Designing a Minibinder Against RNA Polymerase Subunit Sigma

A tyrosine stands out among the leucines and isoleucines of a helical site on RNA polymerase subunit sigma, with charged residues nearby. That site is the target here for a 63-residue minibinder.

Target sequence: MKDETVYIDLIQLTLSGNKEAYSELYDVTIQEVYKTAHFLIEDKTDVDDVVQEIYIQLYESLRKYDSEKPFRPWLIGLAIKQIHSYRRKRWMRLRIIKKAEEQRKPVQIDFSNDLISKISNQKLIELIHKLPYKLKQVIILRYLHDYSQEEVAQILHIPIGTVKSRIHAALKKLRQKEQIEEIFLGEVGNVK

Starting binder sequence: MTVEEAEARVAEWKRRRAAGELMPDEADYDEERQQLIYYIKAVLAGDEEAANKYLEYVRRLSQ

A model of the two together, with the target as the first chain:
Amino acid sequence: MKDETVYIDLIQLTLSGNKEAYSELYDVTIQEVYKTAHFLIEDKTDVDDVVQEIYIQLYESLRKYDSEKPFRPWLIGLAIKQIHSYRRKRWMRLRIIKKAEEQRKPVQIDFSNDLISKISNQKLIELIHKLPYKLKQVIILRYLHDYSQEEVAQILHIPIGTVKSRIHAALKKLRQKEQIEEIFLGEVGNVK
Amino acid sequence: MTVEEAEARVAEWKRRRAAGELMPDEADYDEERQQLIYYIKAVLAGDEEAANKYLEYVRRLSQ
Repeated sequence: MKDETVYIDLIQLTLSGNKEAYSELYDVTIQEVYKTAHFLIEDKTDVDDVVQEIYIQLYESLRKYDSEKPFRPWLIGLAIKQIHSYRRKRWMRLRIIKKAEEQRKPVQIDFSNDLISKISNQKLIELIHKLPYKLKQVIILRYLHDYSQEEVAQILHIPIGTVKSRIHAALKKLRQKEQIEEIFLGEVGNVK
Repeated sequence: MTVEEAEARVAEWKRRRAAGELMPDEADYDEERQQLIYYIKAVLAGDEEAANKYLEYVRRLSQ
């Protein structure tokens, strides 16, 4: 089980002015925060900047953290808020520029001897990235981070029934018969 | 992880479902959806070995 007392100790030391404690808090949280941003941010070149902003906001918000609640879900909720803000600003800029919508780019991947399995895994990752954003959020929180549906509801500030329906919809999209044939059957030569 | 271990995880899920031991949200899934969930989790974790074993298990069933 995760050791929530480690986070609480580091937070208390950080709030009392211990600079090393915040660095340690970063070290023990960065992988989860970075993976969240990596999957939810469309332009991967922006991930590092958004992660940096998340930690700036974390430092400014630590006094607001309710120690009676688990820290990791609170942190991920803060990260998702920053990702939402980034995405809204990015969409506004893209609408203004308009010129960059060329044809979709070809995928260039260097394949090895384990070709069929790697193609299927890459296809699943692409399908997840193509999910509507709100469905992708619940998939990432539920299956990458292993939060319960109640925890996902708390993180996203939505009703648990909405979490359940979004997980159901996301799994249904990923399970569609044509996509299942590509993923689970591993077809290199087309059967059609 | 081995294909037999992937198979065992699915079999244990089926046993728990039949015994009423799953959380209500887990119990609503069918076996095919649960197999997809295990595959999704392995791929998201970057665990290529586990992902490949779940695919290999599912492909055996498609025979």

All structures and binding outcomes described here come from computation, and none has been measured.

The tyrosine is the target's Y143. The binder's third helix lies across it, reaching the target's R175 at one end and N121 and L124 toward the other, while the fourth helix rests against the target's F184. Each variant is compared with the parent sequence, meaning the best design up to that point. Replacements are always in the binder. Residues numbered above 63 belong to the target, and lower numbers are the binder's unless stated otherwise.

What does E26L do to a second-helix glutamate that only grazes the target's R142? The replacement is expected to hurt, and the variant has no reliably modelled binding mode. Losing a negative charge near an arginine may matter, but so faint a contact explains little.

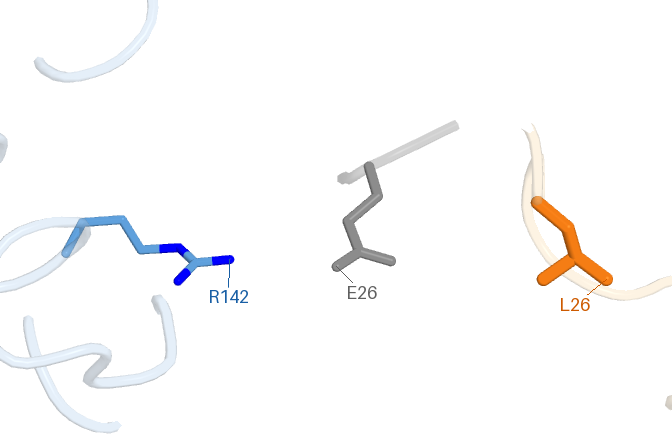
E26L laid onto the parent's pose near R142, with the old side chain gray, the new one orange and target residues blue. Here and below, any dashes link polar atoms that lie close in one sampled model; the text counts only contacts that most of the models share.

K41, in the third helix, lies against Y143 and forms a salt bridge with D146. How does K41I fare? It is computed to be unfavorable, leaving the binder's placement uncertain. Isoleucine keeps some hydrocarbon for the ring, but it probably lacks the reach of lysine and cannot pair with the aspartate.

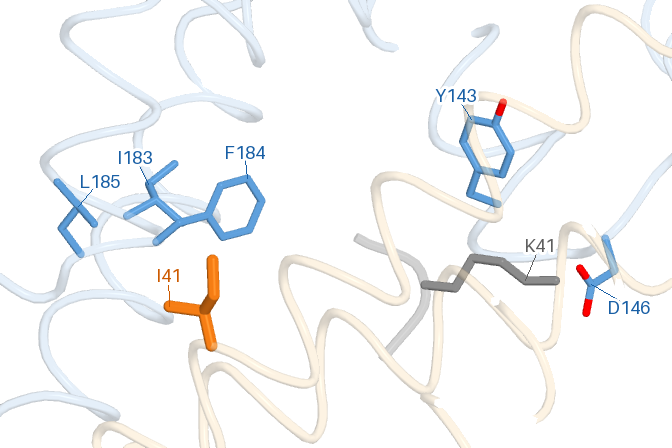
K41I laid onto the parent's pose, with target residues including Y143 and D146.

What about A45R, one turn further along, where alanine makes no consistent contact with the target? This is expected to hurt, and no dependable complex emerges. The contacts give no reason, though a long, charged side chain may be hard to accommodate at the edge of the interface.

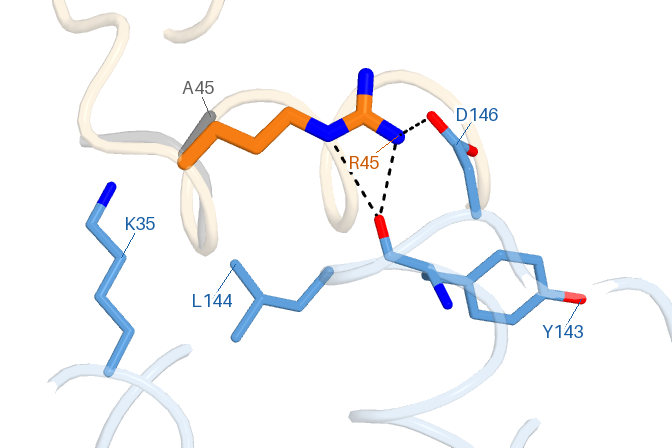
A45R with the target's K35, Y143, L144 and D146.

L36 nestles against L174, R175 and F184. What follows from L36T? The computed effect is unfavorable, with no clear position for the binder. Threonine is shorter, more polar and less suited to a helix, so it likely leaves this largely hydrophobic patch poorly filled.

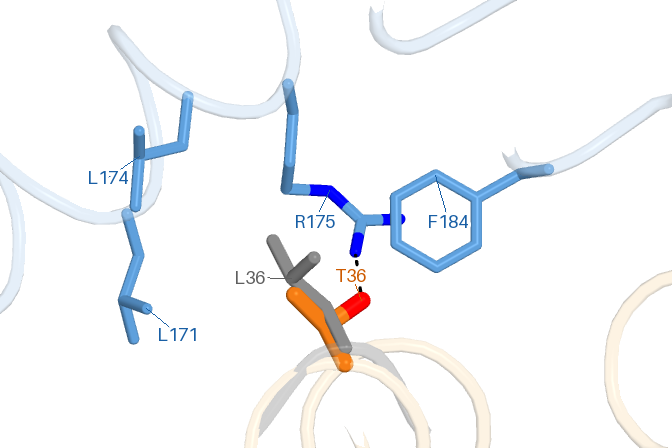
L36T with the target's L171, L174, R175 and F184.

Y39 touches N121, L124 and F184, and hydrogen bonds to N121 and the backbone of S120 and N121. What is the effect of Y39L? It is expected to hurt, and the complex cannot be modelled with confidence. Leucine offers neither a ring nor a hydroxyl, and the position seems to use both.

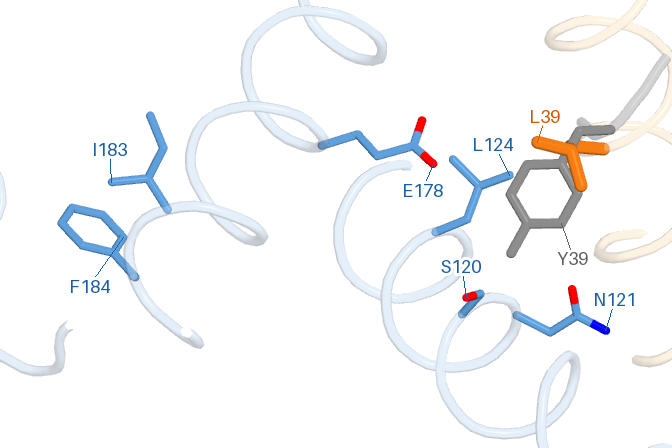
Y39L with target residues including S120, N121, L124 and F184.

I37 sits against both Y143 and L171. How does the aromatic replacement I37F compare? It is computed to be unfavorable, and the binder finds no well-defined seat. Phenylalanine is still hydrophobic, which suggests that the difficulty is one of size or shape.

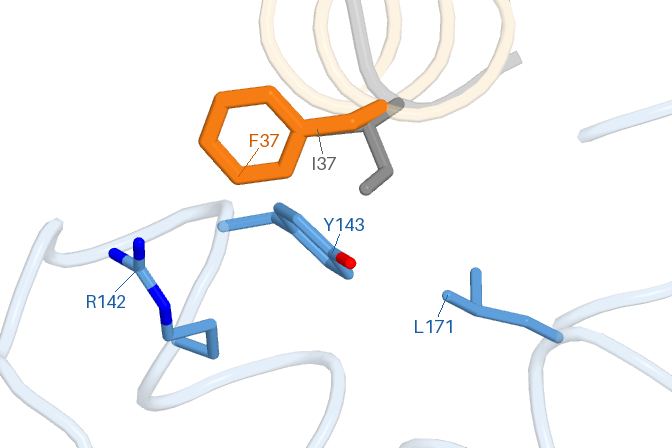
I37F with the target's R142, Y143 and L171.

What happens with K41R, at the lysine that touches Y143 and pairs with D146? This replacement is expected to hurt as well, again without a trustworthy pose. Charge alone appears insufficient. Taken with K41I, the result suggests that the site suits lysine's slender chain and compact charged tip.

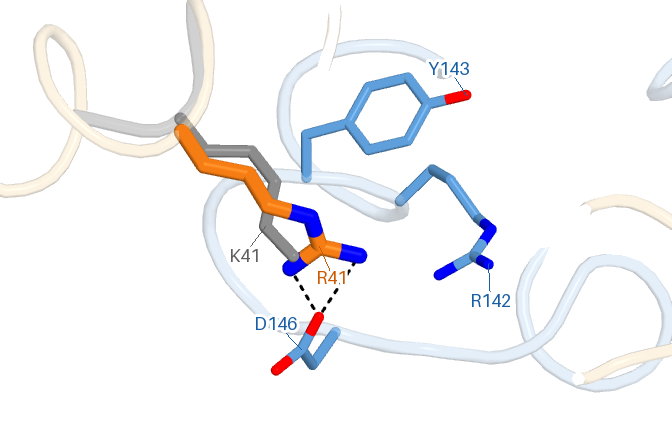
K41R with the target's R142, Y143 and D146.

R33 hydrogen bonds to H168 and touches L171, with its positive charge close to that of R175. What does R33S do? It is expected to help, and the variant becomes the parent sequence. Serine hydrogen bonds to R175, plausibly turning a repulsion into an attraction. The binder also shifts: E26 meets Y143 and V58 meets I180, while L36, Y39 and V58 leave F184.

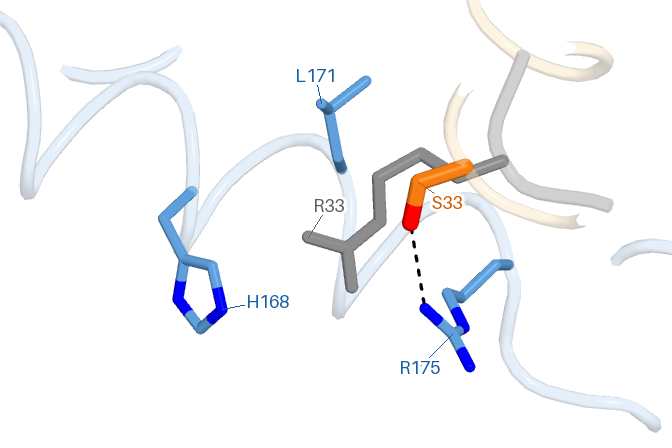
R33S with the target's H168, L171 and R175.

With S33 now hydrogen bonded to R175, how does S33K fare? It is computed to be unfavorable, so serine stays. Lysine recovers the contacts that arginine had with H168 and L171, but also puts a positive charge beside R175 again. The binder moves, and Y29 and E32 lose their packing on the target. Both basic residues trail serine, which points to charge repulsion, although their length could also contribute.

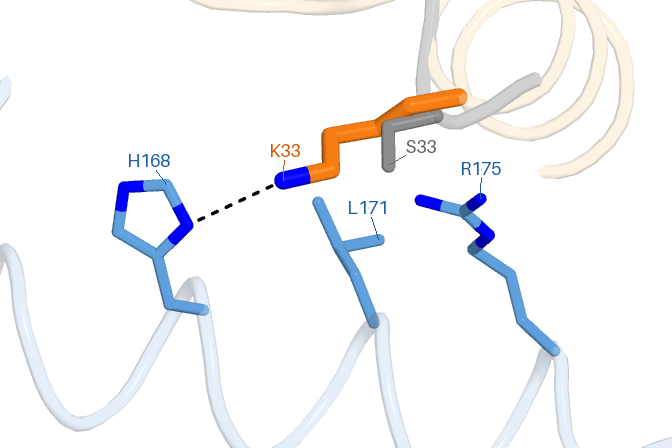
S33K with the target's H168, L171 and R175.

D25, in the second helix, rests against Q149. What comes of D25H? The replacement is expected to hurt, and the binding mode becomes uncertain. The target has the basic R142 and K164 nearby, so a small acidic residue may suit this area better than a bulkier, mostly neutral ring.

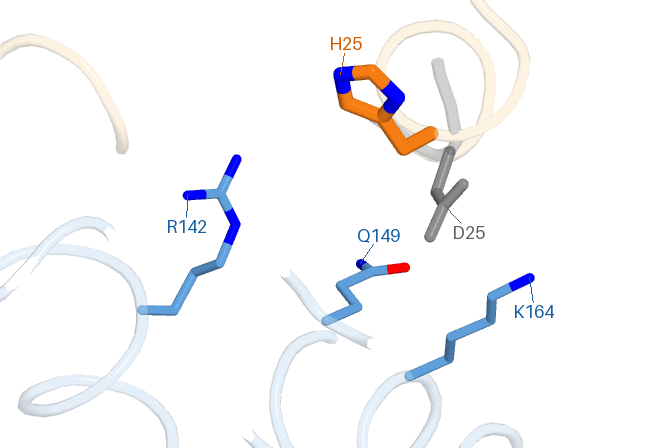
D25H with the target's R142, Q149 and K164.

M23 lies in a loop and just brushes R142. How does M23D affect the design? It is computed to be favorable and is carried into the parent sequence. The aspartate itself makes no lasting contact with the target. Instead the pose adjusts, bringing D25 to S148 and V58 back to F184, while E26 lets go of R142 and Y143. The benefit may come from the loop's conformation or the added negative charge, but the contacts do not settle it.

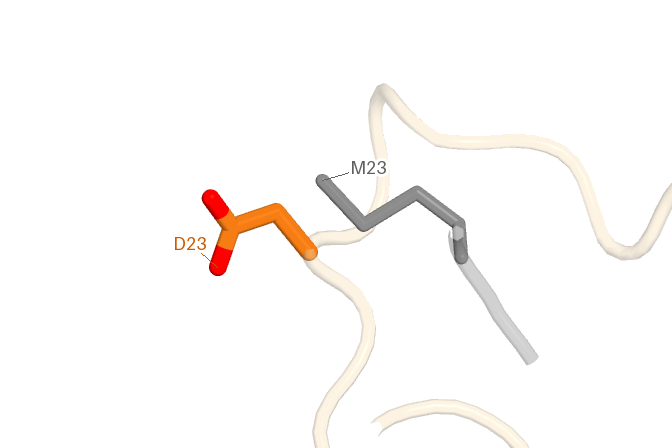
M23D with the old binder laid onto the new pose and no target residue close enough to be drawn.

L55, in the fourth helix, leans on F184. What is the result of L55N? It is expected to hurt badly. Asparagine lies against K123 instead, and the binder shifts so that Y39 loses its hydrogen bond to N121 and its contact with L124, and V43 parts from N121. A hydrophobic side chain on F184 probably helps hold this whole end of the interface in register.

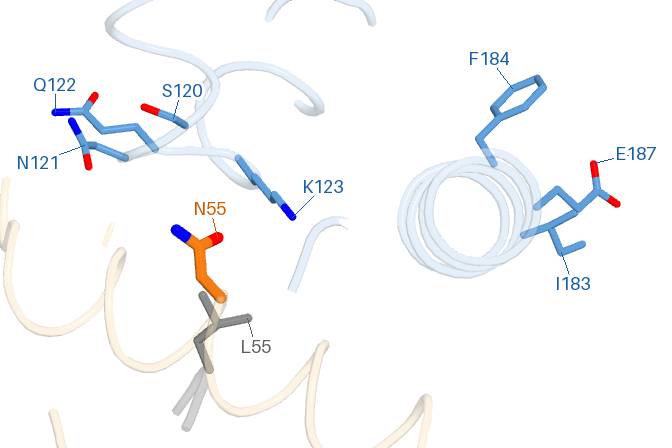
L55N with target residues including N121, K123 and F184.

E32 has only a glancing contact with R175, while R59 hydrogen bonds to S120 and the backbone of I183 and forms a salt bridge with E187. What do E32Y and R59H do together? The pair is computed to be favorable, and both enter the parent sequence. Y32 lies along R175 and hydrogen bonds to its backbone. H59 sits against I180 and F184 and hydrogen bonds to E181. Elsewhere L36 reaches L171, E48 reaches S120 and L55 reaches E187, though I40 leaves L124 and L44 leaves I128. Each new ring combines packing with a polar contact, which may explain the gain, but neither can be credited alone.

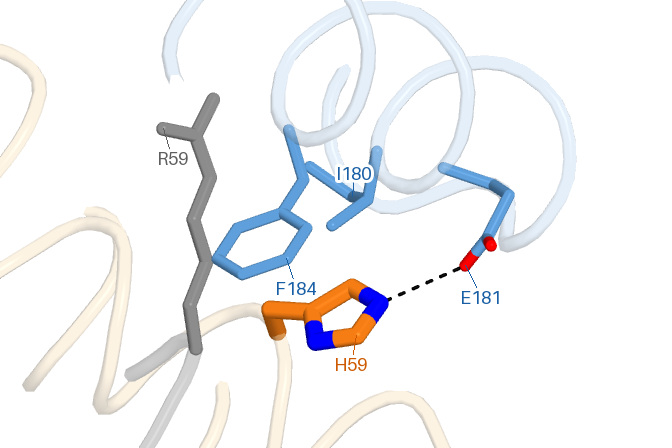
R59H with the target's I180, E181 and F184, the old binder laid onto the new pose.

Y32 now runs alongside R175 and bonds to its backbone. How does Y32K compare? Lysine is expected to hurt. It still touches R175, but the hydrogen bond is gone, as are the contacts of L36 with L174 and Y39 with N121. A neutral ring with a hydroxyl is probably a better neighbor for arginine than another positive side chain.

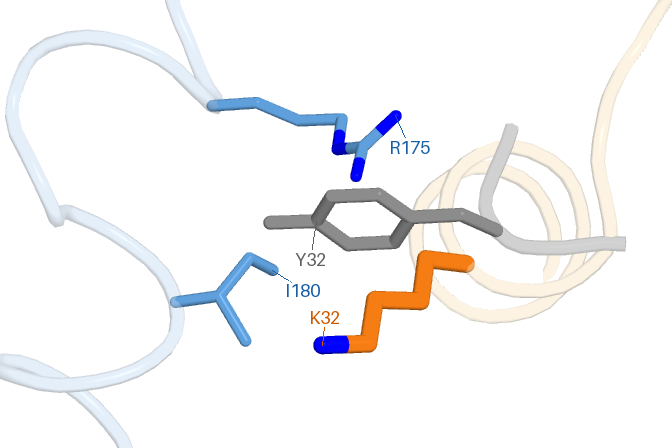
Y32K with the target's R175 and I180.

D30, in a loop, forms a salt bridge with R175, and I40 meets Y143 from the middle of the third helix. What happens when D30N and I40P are combined? The variant is computed to be strongly unfavorable, with no credible pose. Asparagine gives up the charge needed for the salt bridge, and proline is likely to distort the main binding helix. Either could be responsible, and this variant does not separate them.

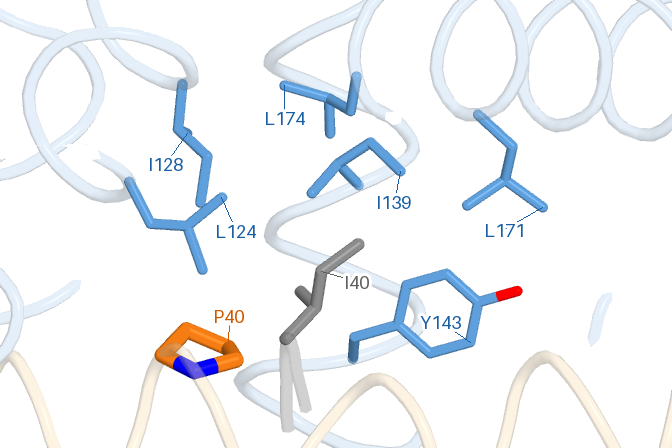
I40P laid onto the parent's pose, with target residues including L124, I139, Y143 and L174.

V43 touches N121, L124 and I125. What does the larger side chain of V43Y bring? The computed outcome is essentially neutral, and the parent sequence keeps valine. Tyrosine retains those neighbors, adds I119 and hydrogen bonds to the backbone of N121 and I125. However, Y39 loses its hold on N121, and E48 leaves S120 and approaches the like-charged E187. The gains and losses appear to cancel.

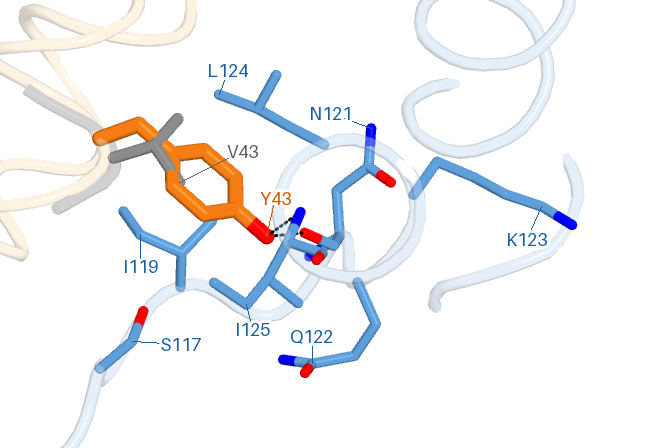
V43Y with target residues including I119, N121, L124 and I125.

In the current parent sequence, Y39 hydrogen bonds to N121 and touches N121, L124 and I183. How does Y39H fare? It is expected to hurt severely, and the binder can no longer be placed reliably. Histidine is aromatic and can hydrogen bond, but it is shorter and more polar. Together with Y39L, this suggests that the position needs tyrosine's combination of a broad ring and a far-reaching hydroxyl.

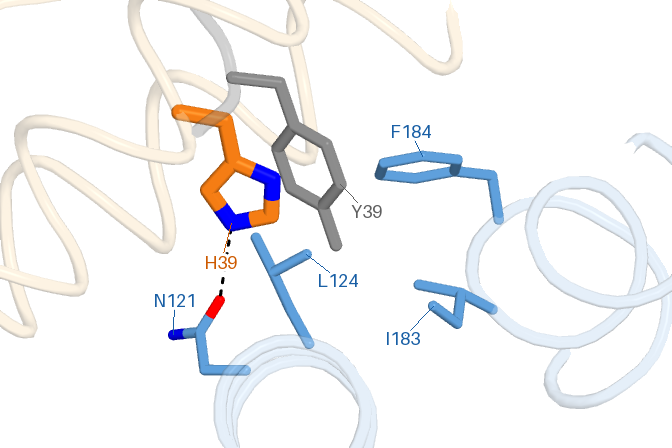
Y39H with the target's N121, L124, I183 and F184.

I37 still lies against Y143 and L171. What is the effect of its isomer in I37L? The replacement is computed to be unfavorable. Leucine touches the same residues, and D25 and Y29 pick up contacts with Q149, but I40 loses Y143. Since phenylalanine also did worse here, isoleucine's branch close to the backbone may give the fit that lets its neighbor reach the tyrosine too.

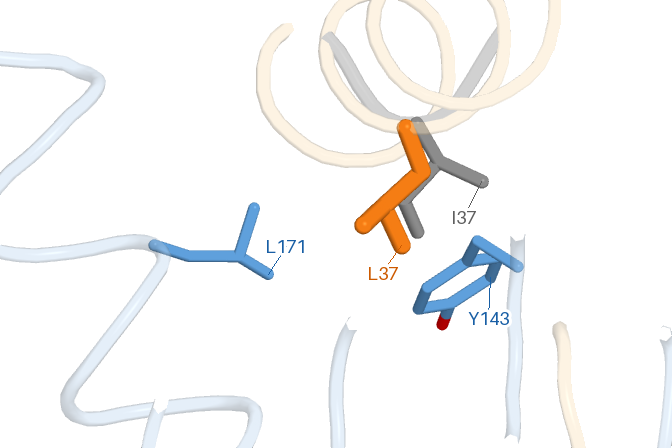
I37L with the target's Y143 and L171.

The best design overall carries M23D, E32Y, R33S and R59H. It is predicted to bind far better than the starting binder, and its interface is modelled with confidence.

Final binder sequence: MTVEEAEARVAEWKRRRAAGELDPDEADYDEYSQQLIYYIKAVLAGDEEAANKYLEYVHRLSQ

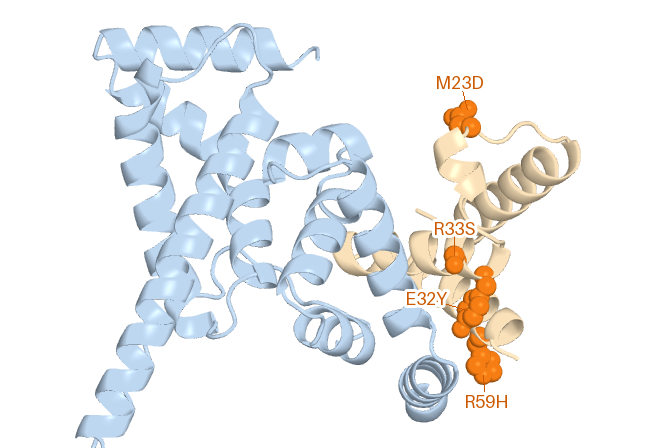
The final complex, with the target pale blue, the binder pale orange and the side chains that differ from the start as orange spheres.

The predictions favor a binder whose third helix covers the target's Y143 and its hydrophobic neighbors with closely fitted side chains. These are leucine at 36 against L171 and L174, isoleucine at 37 and 40 against Y143, and L44 against the target's F39, I140, Y143 and L144. Lysine is preferred at 41, where it lies on Y143 and pairs with D146, and tyrosine at 39, where it spans N121, L124 and I183. Position 43 tolerates either valine or tyrosine.

Around the target's R175, the favored arrangement is acidic or neutral and able to hydrogen bond, with aspartate at 30, tyrosine at 32 and serine at 33. On the fourth helix, the predictions favor leucine at 55 against F184, accompanied in the best design by histidine at 59 near I180 and E181. At the rim they prefer acidic residues at 23, 25 and 26, and alanine over arginine at 45. They argue against positive charge beside R175, small polar residues at 36 or 55, and probably proline within the binding helix. Even chemically similar substitutes at 37, 39 and 41 are predicted to weaken binding.